Target, calcium and integrin-binding protein 1 from Obtectomera: MGSSQSYPGLTQDVLEDYASLTYLNKGEILYLMKKFYSIGPEKIQHDFHHRFSREDILSKFHVLENNPFQDRIFSVFSSKNDDCFSFEDLVDLCSAMSAECPAVVKAAWAFRIFDLDGDNQITANDINGIVDRLTLNTKGDNVENCLDQESKRQIAKVILDEIKENARFVRRFGPPEKNCVPWWY

Starting binder, a 68-residue minibinder: MKEILIELLRKFFRLNRAAFEGDREGYERIREELLRDYREARREGNELVVNFIQAILDIFGDLRDKLL

Predicted complex (target, then binder):
Amino acid sequence: MGSSQSYPGLTQDVLEDYASLTYLNKGEILYLMKKFYSIGPEKIQHDFHHRFSREDILSKFHVLENNPFQDRIFSVFSSKNDDCFSFEDLVDLCSAMSAECPAVVKAAWAFRIFDLDGDNQITANDINGIVDRLTLNTKGDNVENCLDQESKRQIAKVILDEIKENARFVRRFGPPEKNCVPWWY
Amino acid sequence: MKEILIELLRKFFRLNRAAFEGDREGYERIREELLRDYREARREGNELVVNFIQAILDIFGDLRDKLL
Repeated sequence: MGSSQSYPGLTQDVLEDYASLTYLNKGEILYLMKKFYSIGPEKIQHDFHHRFSREDILSKFHVLENNPFQDRIFSVFSSKNDDCFSFEDLVDLCSAMSAECPAVVKAAWAFRIFDLDGDNQITANDINGIVDRLTLNTKGDNVENCLDQESKRQIAKVILDEIKENARFVRRFGPPEKNCVPWWY
Repeated sequence: MKEILIELLRKFFRLNRAAFEGDREGYERIREELLRDYREARREGNELVVNFIQAILDIFGDLRDKLL
């Protein structure tokens, strides 16, 4: 039978479902599982739905370590809001960040990443948080020397004034609401 | 520093708007501007600007290739 290359729980039917429901092909999904499985093979053998911590995920997906919005990526794509990823959460992330994912869908995910309060609006607090992540990630210990509070306030004002001219953008194109179905569907 | 961040944030939100509105030409124009800014920032050694533009471009198309 042709399933000897399969991982436990990732049957041909499941693999076909992921490929049809995401912007990833079967080879990409299998490659992701190879890396994900290597984090803790016994954990996945015991429970296909096992959720690895952020630290465990970063051990095999180093590209996320240097992203200044790492915490937001985990917050948005962690389906149980526990800062952990199941395999399905990882597939969702990779699908959303795929070149095959339509730009409008990517823009919806980008909105969720920057909507720090989860209130479907970009506010001055959100812009301050974006700026802080960028300045904190520069040297780690140099954040306070980069910008003062008045500069951050001025940045937020300029950006919000432009966003207000596009108020329909904020209200109309906020992140899609999900009912346990991937939003790309 | 302040002006640079304002300009980059402005480009990010305009890129998002172009994507939501289906303005393909505007979307690609802004991406090209960001790529130009990225190359200039790398040449100047401006890590803050490099990191910010890279984060934007990761969201809009590059991160999957890095994950795979």

The site is largely helical and hydrophobic, with polar residues scattered through it. The binder's first helix runs along target I155, I159, F114 and A107, its third meets target P68, F69 and A110, and its fourth reaches target V63, M97 and Y31. Salt bridges form with target E162 and E28.

All structures and effects on binding here are computed, not measured, and may be mistaken. Each trial makes one or more swaps in the incumbent, the best binder so far.

Problem 1. What happens when the binder's first helix takes F12A and F20A?

Solution. By the model, the chance of binding is about the same, so the starting design stays. F12 lay against target A110 and F114, while A12 makes no lasting contact. F20 covered target V104, A107, A108, F169 and F173, while A20 touches W184 instead. The contacts do not explain why losing both rings costs so little.

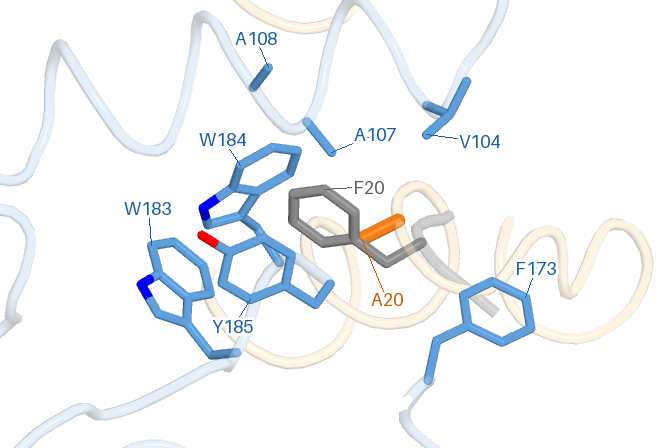
F20A near target V104, A107, F173 and W184, with the old side chain gray, the new one orange and target residues blue. Dashes in these pictures mark polar contacts in a single prediction; the text goes by what most predictions agree on, which may be fewer bonds.

Problem 2. How does F12A fare alone?

Solution. The predicted likelihood of binding hardly moves, and the swap is dropped. Position 12 again lets go of target A110 and F114, but binder F13 now reaches F114, which may compensate.

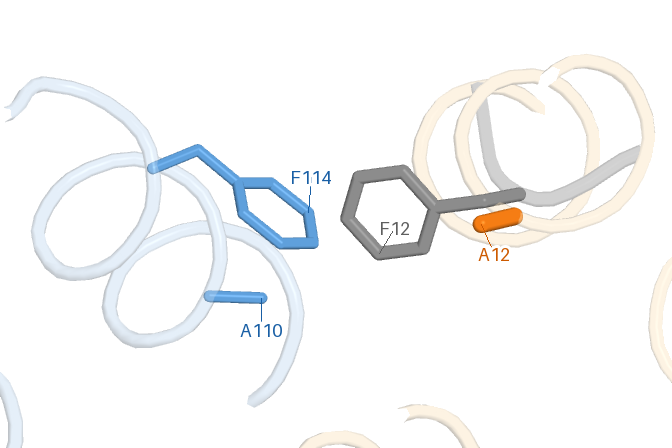
F12A beside target A110 and F114.

Problem 3. What does Y27V, in the binder's second helix, do?

Solution. It leaves the design about as likely to bind, by the model, and is not kept. Tyrosine touched target A103, and the shorter valine has no stable partner. That contact appears dispensable.

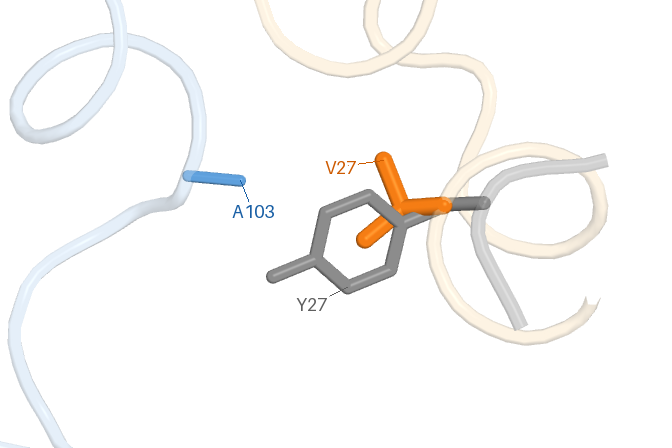
Y27V beside target A103.

Problem 4. What follows from adding a hydroxyl with F20Y?

Solution. The model sees no real difference, and the incumbent stays. Where phenylalanine nestled among target V104, A107, A108, F169 and F173, tyrosine only grazes V104, A107 and Y185. As in trial 1, close packing here seems optional.

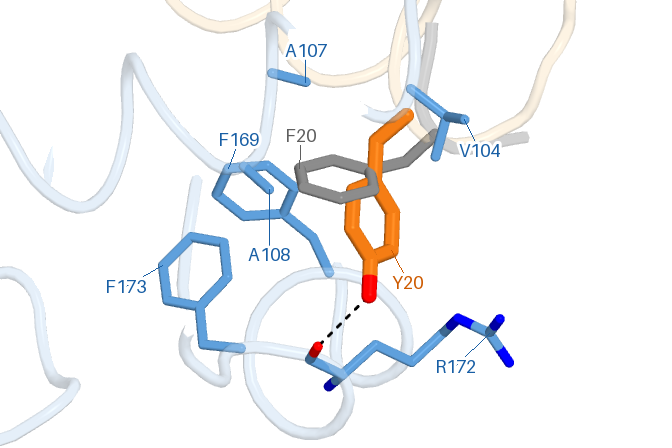
F20Y near target V104, A107, F169 and F173.

Problem 5. How does the binder respond to L9A in its first helix and R64L in its fourth?

Solution. It becomes less likely to bind, by the model, and neither swap is retained. A9 still touches target I159, with less hydrophobic bulk. L64 keeps arginine's contacts with target L24, C94 and S98 but loses the salt bridge to E28 and the backbone hydrogen bond with M97. Binder K2 and L5 also leave target I155. Either swap could be responsible.

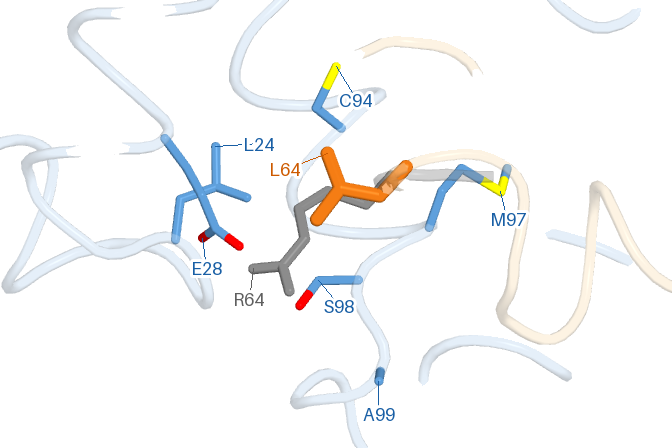
R64L among target L24, E28, C94, M97 and S98.

Problem 6. What is the effect of L68Y, at the binder's C-terminus?

Solution. The model finds this design more likely to bind, and it becomes the incumbent. Like leucine, tyrosine rests against target E28, Y31 and L32 and keeps a backbone hydrogen bond to Y31, though it gives up C94. A ring with a polar tip may suit this partly polar patch, but no new contact accounts for the gain.

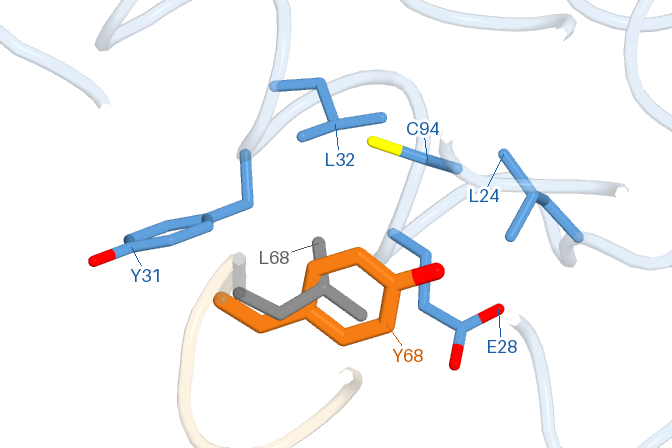
Target E28, Y31, L32 and C94 around L68Y.

Problem 7. What comes of L48K in the third helix together with K66R in the fourth?

Solution. Binding becomes more likely, by the model, and both swaps join L68Y in the incumbent. L48 only brushed target T135, whereas K48 lies against L134 and hydrogen-bonds to the backbone of L136. R66 keeps lysine's contact with target V63 and adds a hydrogen bond to its backbone. Long, positively charged side chains can reach exposed carbonyl oxygens, which plausibly helps, though the credit cannot be divided.

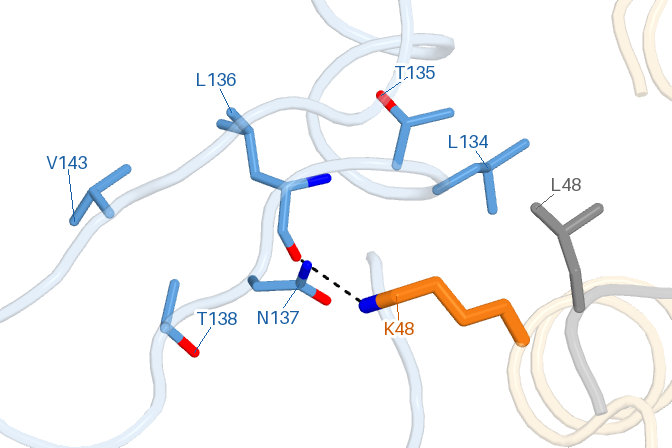
L48K beside target L134, T135, L136 and N137.

Problem 8. How do A19I, in the first helix, and R66Y work out?

Solution. The pair makes the design far less likely to bind, by the model, and is discarded. I19 spreads from target A103 onto V104 and A107, while binder N16 loses A107 and binder Y27 loses A103. Y66 still touches target V63 but lacks arginine's hydrogen bond. Crowding at 19, the missing bond or both could explain the drop.

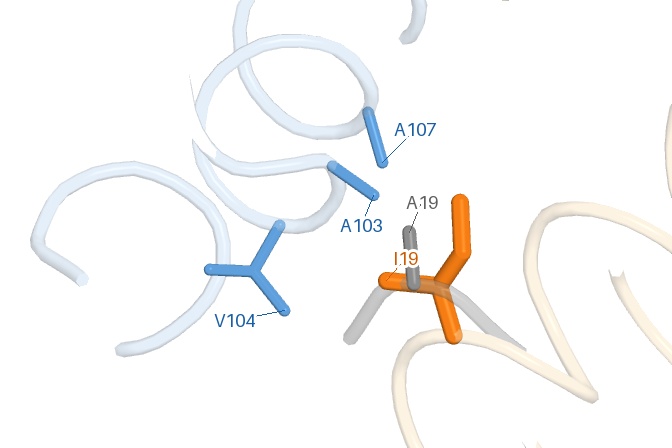
A19I against target A103, V104 and A107.

Problem 9. What does L9A do on its own?

Solution. The modelled likelihood of binding falls sharply, so leucine stays. Both side chains touch target I159, and binder F13 loses target I122 after the swap. Alanine probably leaves a hydrophobic space underfilled, even though its contact persists. L9A may therefore have contributed to the loss in trial 5.

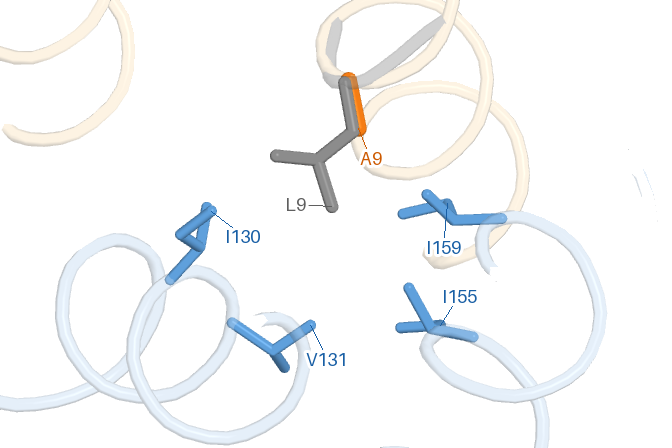
L9A among target I130, V131, I155 and I159.

Problem 10. What if R64L is paired with V49L, in the third helix?

Solution. This design is more likely to bind, by the model, and both swaps enter the incumbent. Neither residue at 49 holds a contact with the target. L64 stays against target L24 and S98, giving up arginine's salt bridges to E28 and E100 and its hydrogen bond to S98. Those bonds appear unnecessary here. Leucine favors helices more than valine does, so L49 might steady the binder, but neither swap is isolated.

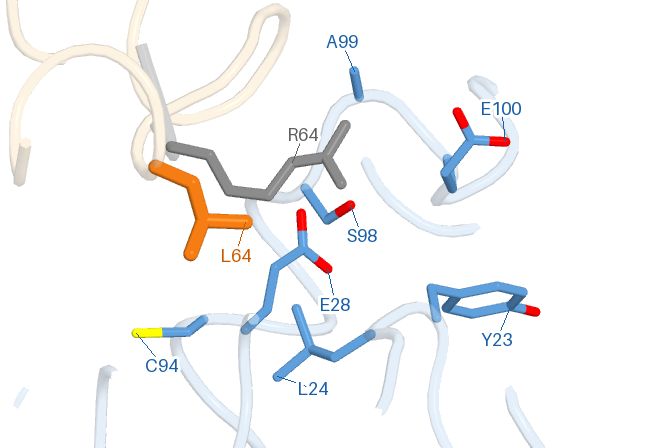
R64L near target L24, E28, S98 and E100.

Problem 11. Does N16E, in the first helix, change the prediction?

Solution. The design is about equally likely to bind, by the model, and N16 remains. Asparagine touched target A107 and hydrogen-bonded to its backbone, while glutamate merely skims A107, A110 and F111. The bond seems to contribute little.

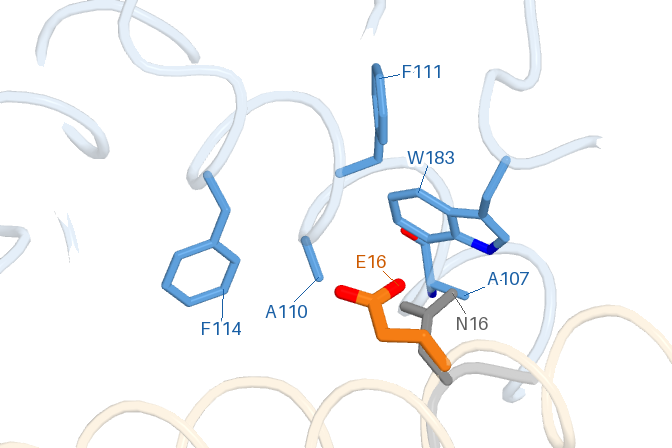
N16E near target A107, A110 and F111.

Problem 12. How does L67I, in the fourth helix, compare with the incumbent?

Solution. It is a draw in predicted likelihood of binding, so L67 stays. Isoleucine keeps target V63 and adds K35 and F61, but the backbone hydrogen bond to Y31 disappears. Gain and loss may cancel.

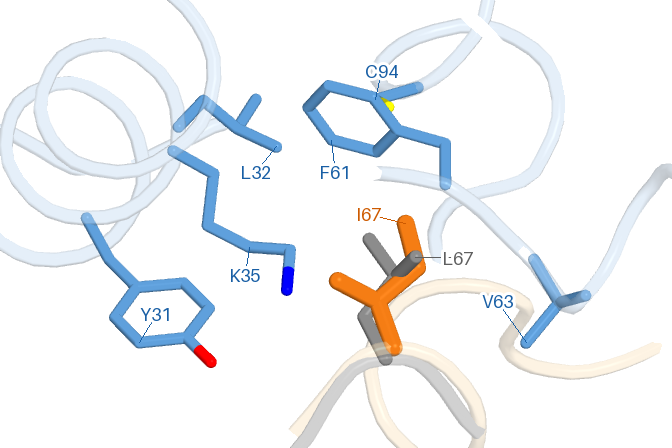
L67I among target Y31, K35, F61 and V63.

Problem 13. What happens when L67I is combined with I56V, in the third helix?

Solution. The model again rates binding about as likely, and neither swap is adopted. I67 makes the same trade as before. Position 56 has no persistent target contact with either side chain, which may be why trimming it goes unnoticed.

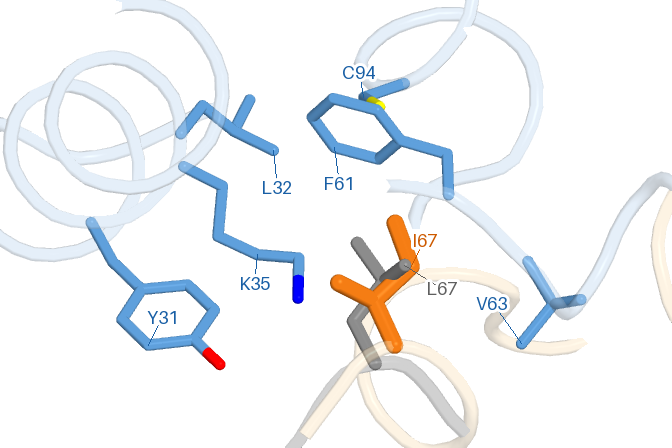
L67I with target Y31, L32, K35, F61 and V63.

Problem 14. What results from N16E plus D62E, in the loop before the fourth helix?

Solution. By the model, binding is much less likely, and the incumbent stands. E16 touches target A107 and moves its hydrogen bond from that backbone to F111's. E62 loses aspartate's contact with target A99, and binder F52 leaves target P68 and I130. Since N16E alone was neutral, suspicion falls on D62E or the combination. The charge at 62 is unchanged, so length may matter in this turn.

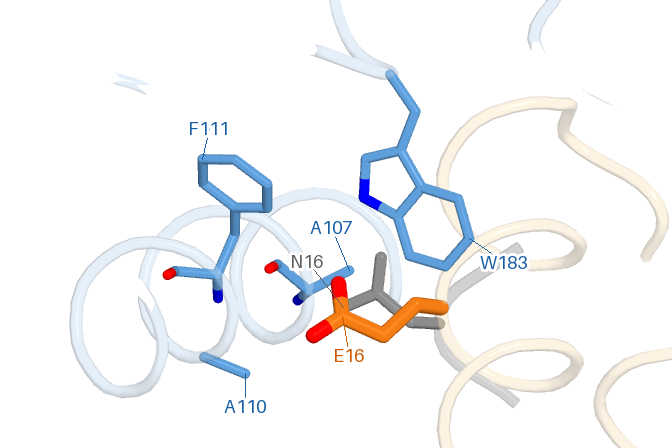
N16E beside target A107, A110, F111 and W183.

Problem 15. How do A19P in the first helix and A55H in the third affect the design?

Solution. They leave it far less likely to bind, by the model, and are rejected. P19 extends from target A103 to V104 and A107. H55 presses on target P68, where alanine only brushed N67, P68 and F69. The binder shifts, and its K2 and L5 leave target I155. Proline may distort the helix, or histidine may need too much room.

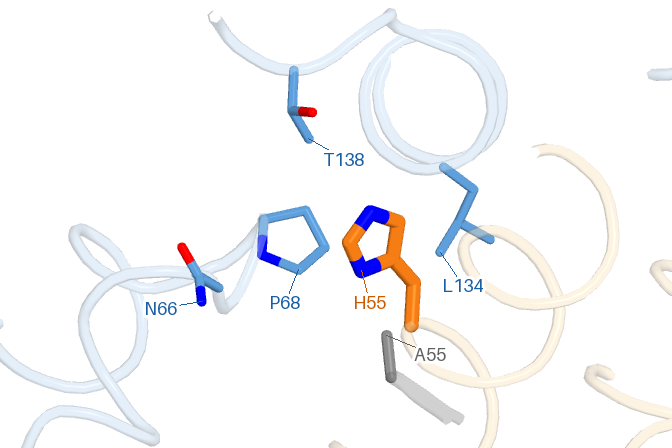
A55H near target N66, P68 and L134, with the old binder laid onto the new pose.

Problem 16. What does F20A do alone in the current incumbent?

Solution. The computed chance of binding is essentially unchanged, and F20 stays. The ring lay against target V104 and W184, while alanine only lightly touches these and A107. With trials 1 and 4, this suggests that position 20 bears little load.

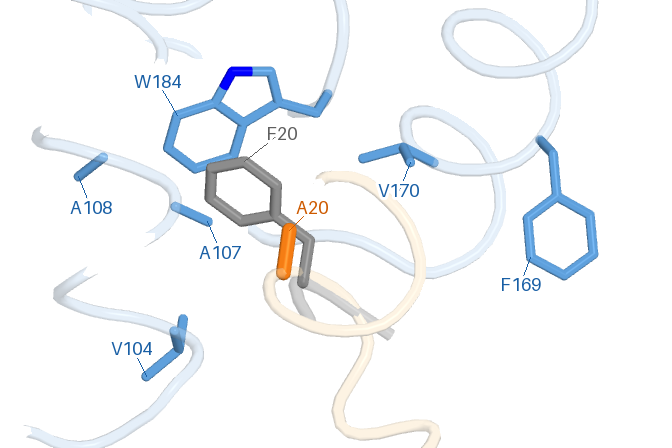
F20A near target V104, A107 and W184.

Problem 17. What is the result of L63E, in the fourth helix?

Solution. The design is much less likely to bind, by the model, so L63 is retained. Leucine sat against target V63 and M97, with a hydrogen bond between its backbone and M97's. Glutamate holds none of these contacts, and binder K48 and F52 also lose some. A carboxylate is costly to bury among hydrophobic side chains, which probably drives it away.

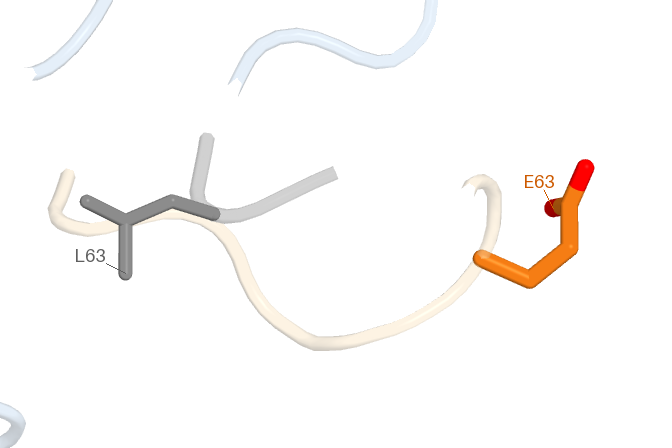
L63E, with the old binder laid onto the new pose and no target residue close enough to draw.

Problem 18. What follows from F13M, in the first helix, with D62V?

Solution. Binding becomes far less likely in the model, and the incumbent is unchanged. F13 spanned target I122, I127, I159 and I163, while methionine keeps only I163. V62 loses target A99, as E62 did. A flexible chain may fill the isoleucine pocket poorly, or the loop may need aspartate; this pair cannot separate the two.

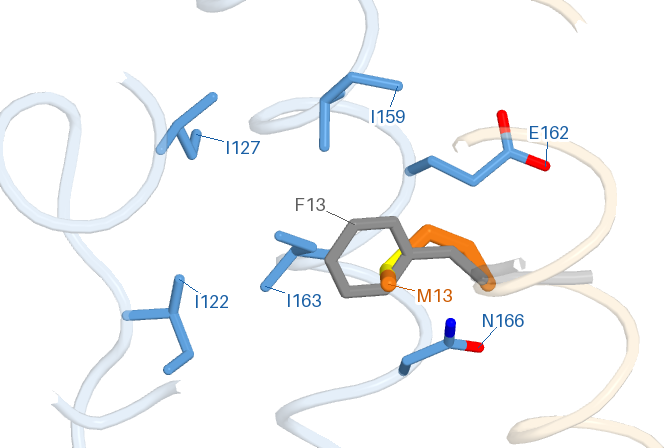
F13M among target I122, I127, I159 and I163.

The best design comes from trial 10 and carries L48K, V49L, R64L, K66R and L68Y. By the model it is far more likely to bind than the start, with a confidently predicted interface.

Final binder: MKEILIELLRKFFRLNRAAFEGDREGYERIREELLRDYREARREGNEKLVNFIQAILDIFGDLLDRLY

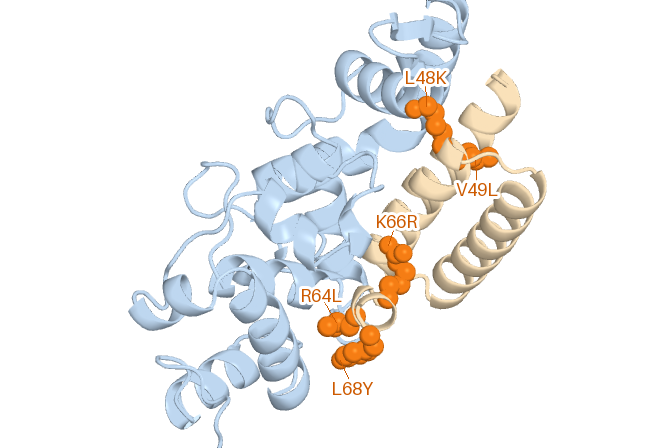
The final complex, with the target pale blue, the binder pale orange and side chains that differ from the start as orange spheres.

For this target, the predictions most clearly favor substantial hydrophobic side chains at binder positions 9 and 63: leucine against target I159, and leucine against target V63 and M97. They also favor tyrosine at 68, beside target Y31. Paired swaps give weaker support for phenylalanine at 13 in the target's isoleucine pocket, aspartate at 62, alanines at 19 and 55, leucines at 49 and 64, and lysine at 48 and arginine at 66 to bond with the target's backbone.

Binder F52, I59 and F60 add packing, and R10 and R14 pair with target E162, but these go untested. Binder positions 12, 16, 20, 27, 56 and 67 can absorb the swaps tried there without gain. The predictions argue against shrinking L9 or putting a negative charge at 63, and suggest caution about enlarging A19 or A55 and replacing F13, D62 or R66.